The target is a plasmid mobilization protein from Ruminococcus.

Target sequence: MRADYDLKNKKTSITMTDEDYSIIERKARLKGMKISPYMVDCAVHNDDKLTPEIKAKIQTIINEACSIVSQYDRAAAEYIHEEGKKIWSW

Starting minibinder sequence: MSEKIKTIFEGLKALREMRKTGASPSMEQQIELIDTLEKIRKSGLSKIDQIVLLKEALRKFAEEAIKNQ

Computed backbone of the complex, before any changes:
């Protein structure tokens, strides 16, 4: 017989407002979960949006591409610049 | 050079489609992208060749995010 041990071996303390606690606790209860596992589940699976780090890296790559391409084809560089702005404001 | 510029355009297009469709990459996909981008930056390749590879990595990232919606 093999037991799958719980790998929850990291602890952290989280401070929040009473209002936020009440909202999170209610949502956890609706899903049949205790509050801590609910928060972990949301954080692990709530990666549907780009992090600030990735957004910054993407913008840096766009800017560098624009700078390099401008040395060869100014119209293409303008296209890169304008399309790069549209990524964030669709 | 023309082909390199075309690759840059394809990467931009894919990113725009990802944003327009509301597709969102997982955190794991974002971590994997960061690792890939760092490897390309440290590759020793010319700046233009790095940008081409960086844009290709971004294109694949965006396409995978769209597939997972």
């Amino acid at each position: 017989m093999r037991a799958d041990y719980d790998l929850k071996n990291k602890k952290t303390s989280i401070t929040m407002t009473d209002e936020d606690y009440s909202i999170i606790e209610r949502k956890a209860r609706l899903k049949g979960m205790k509050i801590s596992p609910y928060m972990v589940d949301c954080a692990v699976h709530n990666d549907d949006k780009l992090t600030p780090e990735i957004k910054a890296k993407i913008q840096t790559i766009i800017n560098e591409a624009c700078s390099i391409v401008s040395q060869y084809d100014r119209a293409a560089a303008e296209y890169i610049h304008e399309e790069g702005k549209k990524i964030w404001s669709w | 050079m023309s082909e390199k510029i075309k690759t840059i355009f394809e990467g931009l297009k894919a990113l725009r489609e990802m944003r327009k469709t509301g597709a969102s990459p997982s955190m794991e996909q974002q971590i994997e992208l960061i690792d890939t981008l760092e490897k390309i930056r440290k590759s020793g390749l010319s700046k233009i060749d790095q940008i081409v590879l960086l844009k290709e990595a971004l294109r694949k990232f965006a396409e995978e995010a769209i597939k997972n919606q």

Every structure and change in binding described here is computed rather than measured.

## Candidate 1: F61H

The F61H variant is predicted to be a far worse binder than the starting design. Phe61, in the binder's third helix, rests against target Leu50. With histidine there, the binder cannot be placed confidently on the target. The smaller, more polar ring is probably a poor partner for leucine.

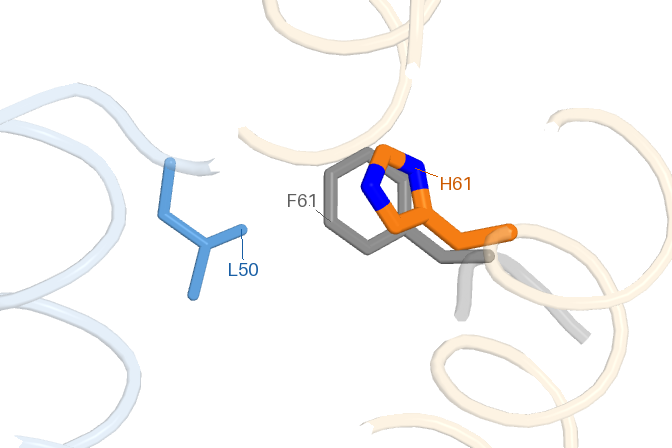
F61H beside target Leu50, with the old side chain in gray, the new one in orange and the target in blue. Here and below, any dashes link polar atoms that lie close in one sampled model; only those that persist from model to model count as bonds in the text.

## Candidate 2: L58F

With L58F, the binder's modelled hold loosens sharply. Leu58, also in helix 3, fits against target Ile58 and Ile61, and the variant yields no reliable complex. Phenylalanine is hydrophobic too, so the likely trouble is fitting its large, rigid ring against those isoleucines.

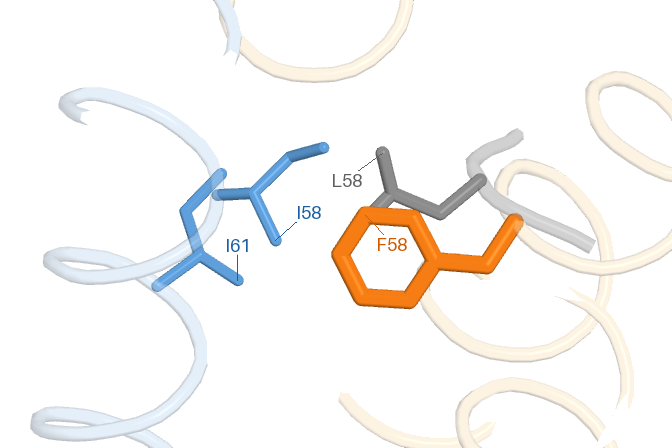
L58F with target Ile58 and Ile61.

## Candidate 3: L54M

Given L54M, the binder is expected to bind more strongly. This helix 3 position touches target Ile61 before and after, but flexible, unbranched methionine may settle against it more comfortably. Elsewhere, binder Arg19 gains contact with target Leu50, while binder Gln30 loses target Ile54. This candidate becomes the incumbent, the best design so far and the base for further mutations.

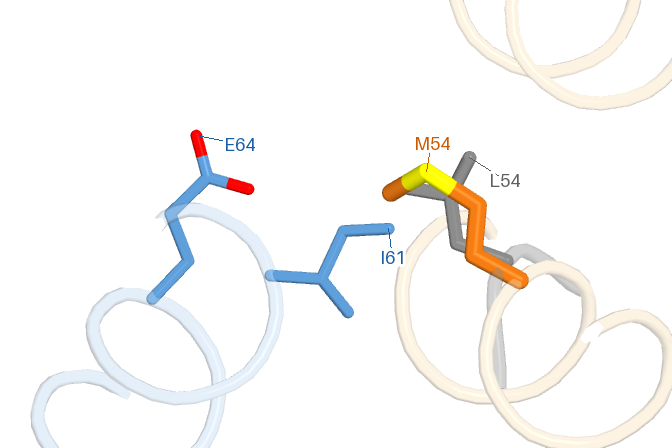
L54M with target Ile61 and Glu64.

## Candidate 4: Q30L

As a result of Q30L, predicted affinity falls steeply. Gln30, in the binder's second helix, hydrogen-bonds to the backbone of target Lys49 and Thr51 and leans on Leu50. Leucine's side chain cannot make those bonds to the target loop, which may be why no convincing complex emerges.

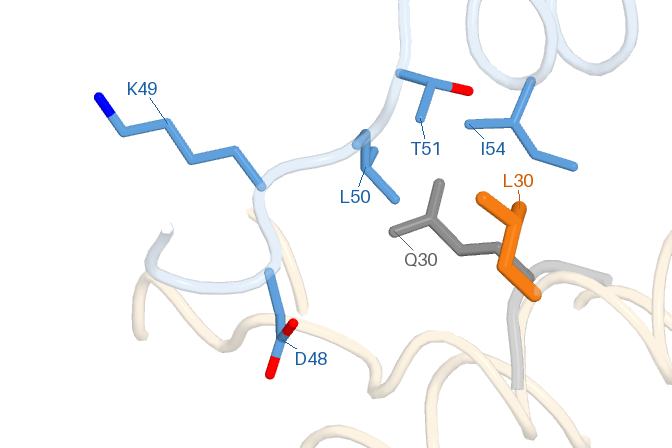
Q30L laid onto the earlier design's pose, with target Lys49, Leu50 and Thr51.

## Candidate 5: I51V

I51V leaves computed binding about level with the incumbent. In helix 3, the smaller valine keeps isoleucine's contacts with target Glu64 and Ala65 and adds Ile68. Binder Gln30 and Lys55 also pick up target Ile54 and Ile62, respectively. The extra contacts bring no clear benefit, and Ile51 stays.

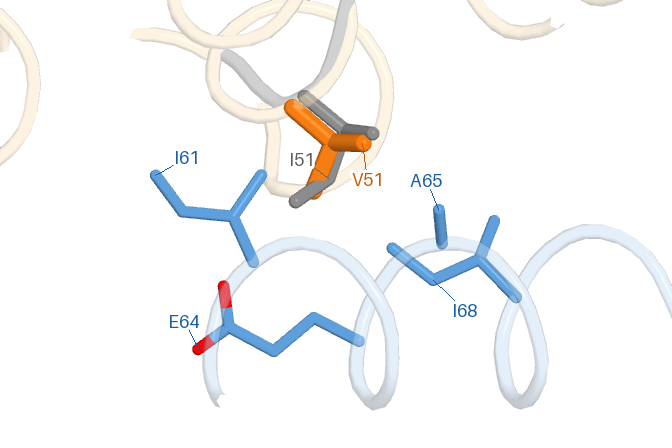
I51V with target Glu64, Ala65 and Ile68.

## Candidate 6: M18I

The M18I variant is modelled as a much poorer binder than the incumbent. Met18, in the binder's first helix, is another partner of target Leu50. Isoleucine leaves the binding arrangement uncertain, perhaps because a shorter side chain that branches near the backbone cannot reach the same spot.

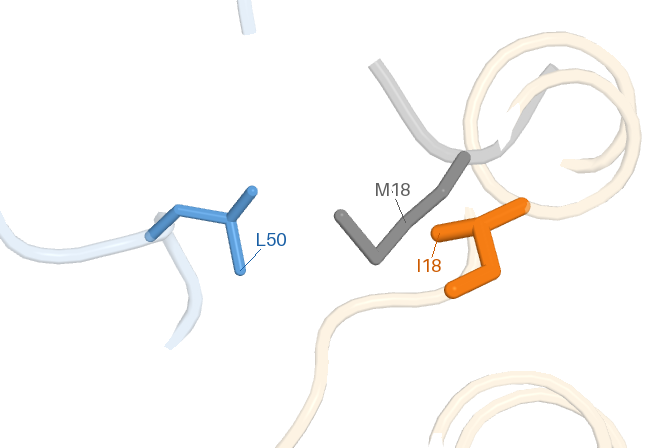
M18I beside target Leu50.

## Candidate 7: F9E and Q30L

With F9E and Q30L together, the predicted grip is far weaker, and no dependable complex appears. In helix 1, binder Phe9 lies against target Ala76, Tyr79 and Ile80, a largely hydrophobic patch that seems ill suited to charged glutamate. But Q30L, which removes the hydrogen bonds to the target loop, is very damaging alone, so the effect of F9E is unknown.

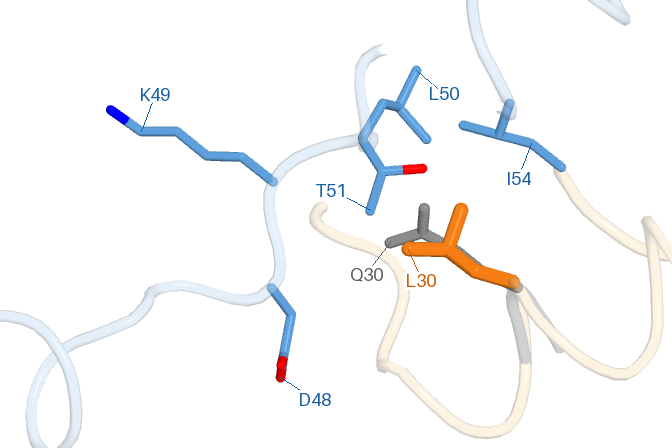
Q30L in the double variant, laid onto the earlier design's pose near target Lys49, Leu50 and Thr51.

## Candidate 8: L12A

If the binder carries L12A, it is expected to bind less strongly. Leu12 reaches from helix 1 to target Ile62, Ile80 and Glu83, whereas alanine meets only Tyr79. Neighbouring contacts rearrange: binder Ile8 and Phe9 both lose target Ile80, for instance, while binder Lys13 gains target Tyr79. The new contacts apparently cannot replace leucine's hydrophobic bulk.

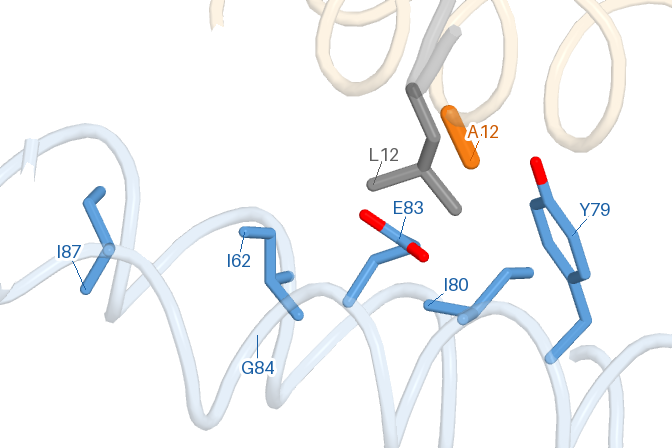
L12A with target Ile62, Tyr79, Ile80 and Glu83.

## Candidate 9: I48F

After I48F, predicted affinity is about unchanged. Binder Ile48, in helix 3, touches target Ile68, and phenylalanine keeps that contact while extending to Tyr72. There seems to be room for a ring here but little reward for it, so the mutation is not kept.

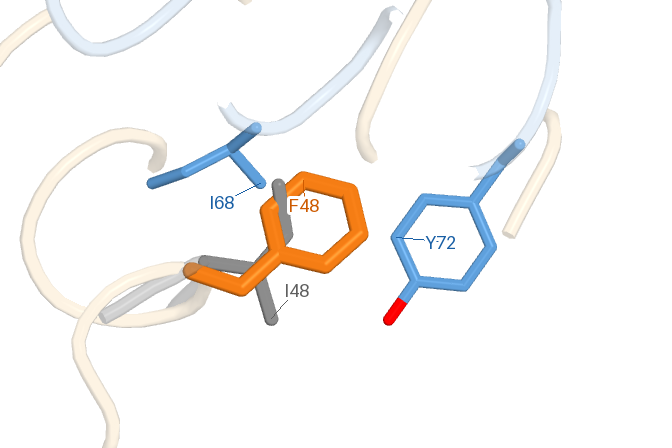
I48F with target Ile68 and Tyr72.

## Candidate 10: L15Q

L15Q makes computed binding deteriorate badly. Leu15, in binder helix 1, nestles against target Ile58 and Ile87, and the variant has no trustworthy placement. Glutamine would put a polar amide among side chains that cannot hydrogen-bond to it, a plausible source of the loss.

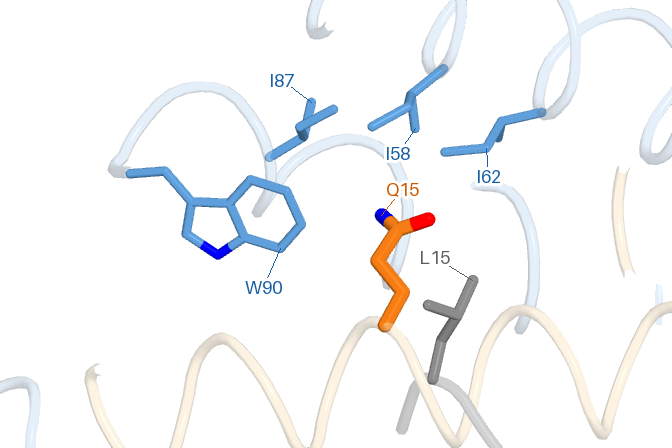
L15Q with target Ile58, Ile62, Ile87 and Trp90.

## Candidate 11: R41I

The R41I variant is predicted to be a far weaker binder than the incumbent. Arg41, in binder helix 2, forms a salt bridge with target Glu64. Isoleucine has no charge to offer, and the complex becomes uncertain. This suggests that the charge pair matters, at least in this version of the binder.

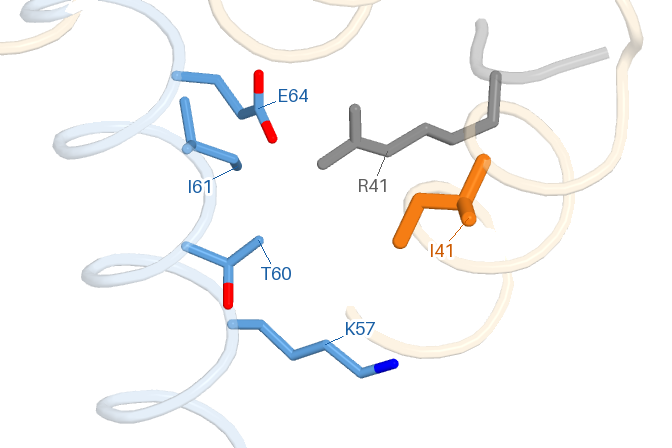
R41I with target Lys57, Thr60, Ile61 and Glu64.

## Candidate 12: S24I and I48L

With S24I and I48L both present, the modelled hold tightens. Ser24, in a binder loop, touches target Asp48 and hydrogen-bonds to the backbone of Asp47 and Asp48. Isoleucine gives up those bonds and lies against Asp48 and Lys49. Binder Leu48, like the isoleucine before it, contacts target Ile68.

Elsewhere, binder Gln30 regains target Ile54, binder Ile8 loses target Ala65, and binder Arg19 loses both its contact with target Trp90 and a potentially repulsive approach to target Lys55. Better loop packing or less repulsion could help, but neither mutation can be credited alone. Both enter the new incumbent.

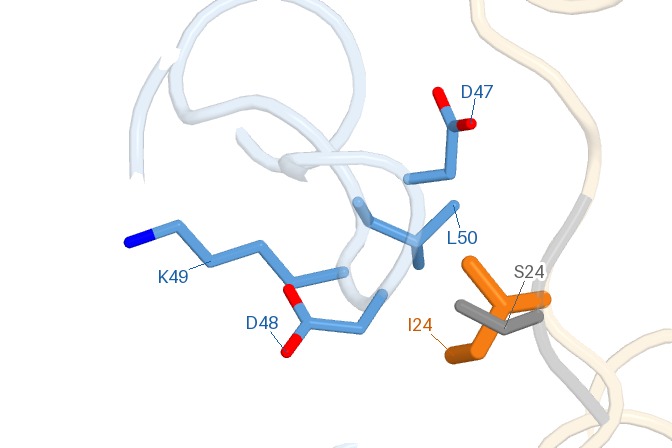
S24I with target Asp47, Asp48, Lys49 and Leu50.

## Candidate 13: Q30Y

Given Q30Y, the binder is expected to bind much less strongly. In the incumbent, Gln30 hydrogen-bonds to the backbone of target Lys49 and Thr51 and to the Thr51 side chain, while touching Leu50 and Ile54. Tyrosine, like leucine earlier, gives no credible complex. Although it can hydrogen-bond, it probably cannot reproduce the geometry of glutamine's compact amide.

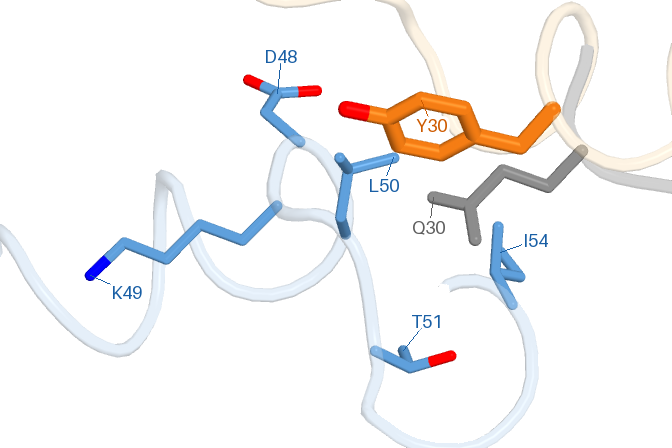
Q30Y with target Lys49, Leu50, Thr51 and Ile54.

## Candidate 14: K55F

As a result of K55F, predicted affinity increases. Binder Lys55, in helix 3, touches only target Ile61, while phenylalanine covers Ile61, Ile62 and Ala65. A nonpolar ring likely suits this hydrophobic patch better than a charged chain does. Binder Arg19 also recovers its contact with target Trp90, and K55F is carried forward.

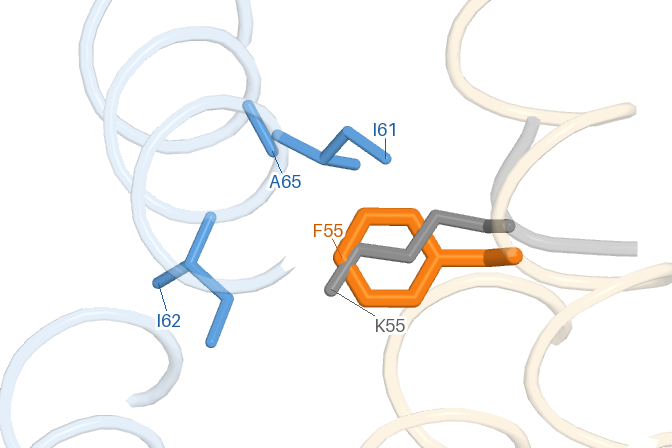
K55F with target Ile61, Ile62 and Ala65.

## Candidate 15: F9I

Computed binding holds roughly steady under F9I. Binder Phe9 spans target Ala76, Tyr79 and Ile80, but isoleucine retains only Tyr79, while binder Lys47 picks up a packing contact with target Glu64. The ring appears dispensable when another hydrophobic residue replaces it. With no clear gain, the incumbent keeps Phe9.

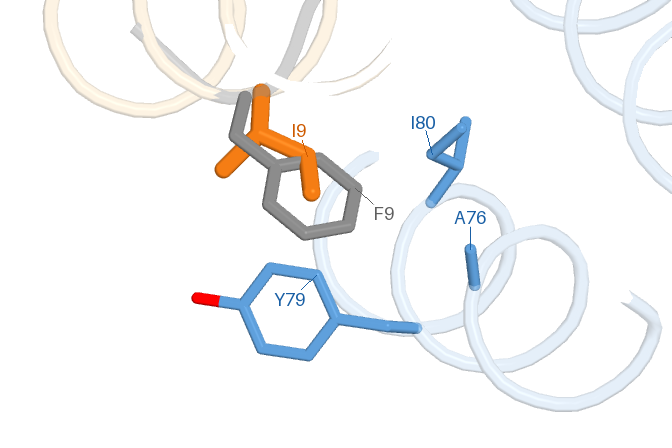
F9I with target Ala76, Tyr79 and Ile80.

## Candidate 16: L12S

The L12S variant is modelled as a worse binder than the incumbent. Serine trades leucine's contacts with target Ile62 and Ile80 for Tyr79. Nearby, binder Phe9 loses target Ile80, and binder Ile5 swaps target Val69 and Ala76 for Tyr72. The resemblance to L12A suggests that lost bulk, more than added polarity, is the problem.

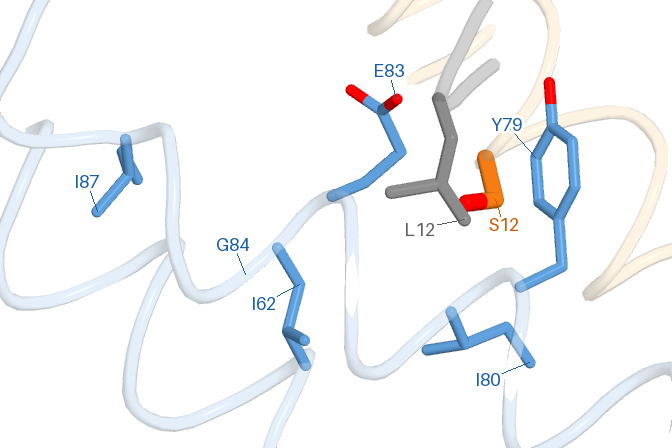
L12S with target Ile62, Tyr79 and Ile80.

## Candidate 17: I5L and R41I

With I5L and R41I together, the predicted hold stays about the same. In helix 1, binder Leu5 keeps isoleucine's contacts with target Val69 and Ala76 but drops Asp73. Binder Ile41 loses the salt bridge to target Glu64 and finds no lasting partner. Binder Phe9 also loses target Ala76, and binder Arg19 its hydrogen bond to the backbone of target Ile87.

These changes do not explain why R41I is tolerated now. The incumbent's Lys47 also forms a salt bridge with target Glu64 and may compensate, but so might I5L or the mutations adopted since candidate 11. The incumbent stays.

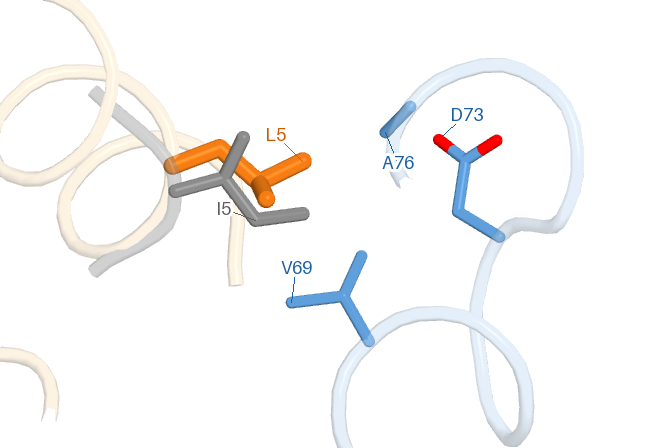
I5L with target Val69, Asp73 and Ala76.

## The resulting design

Candidate 14 is the overall best. It carries S24I, I48L, L54M and K55F, has a confidently modelled interface, and is predicted to bind far better than the starting design.

Final sequence: MSEKIKTIFEGLKALREMRKTGAIPSMEQQIELIDTLEKIRKSGLSKLDQIVLMFEALRKFAEEAIKNQ

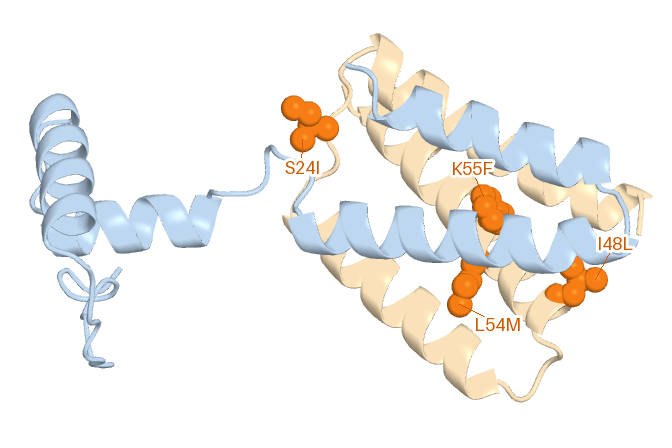
The whole final complex, with the target in pale blue, the binder in pale orange and side chains that differ from the start as orange spheres.

## What this target wants

The predictions favor well-fitted hydrophobic side chains against the target's isoleucine-rich helices. On binder helix 1, that means leucine at 12 and 15. On helix 3, it means methionine at 54, phenylalanine at 55 and leucine at 58, all gathered around target Ile61.

At the target loop, they favor binder Met18 and Phe61 against Leu50, and a glutamine at binder position 30 to hydrogen-bond to the backbone. Binder Ile24 and Leu48 are favored as a pair. Keeping binder Arg41 opposite target Glu64 is prudent, although its importance depends on the rest of the design.

Binder positions 9, 48 and 51 accept the hydrophobic swaps tried. The predictions argue against shrinking Leu12, making Leu15 or Phe61 more polar, putting a ring at 58 or a branched isoleucine at 18, and giving up the amide of Gln30.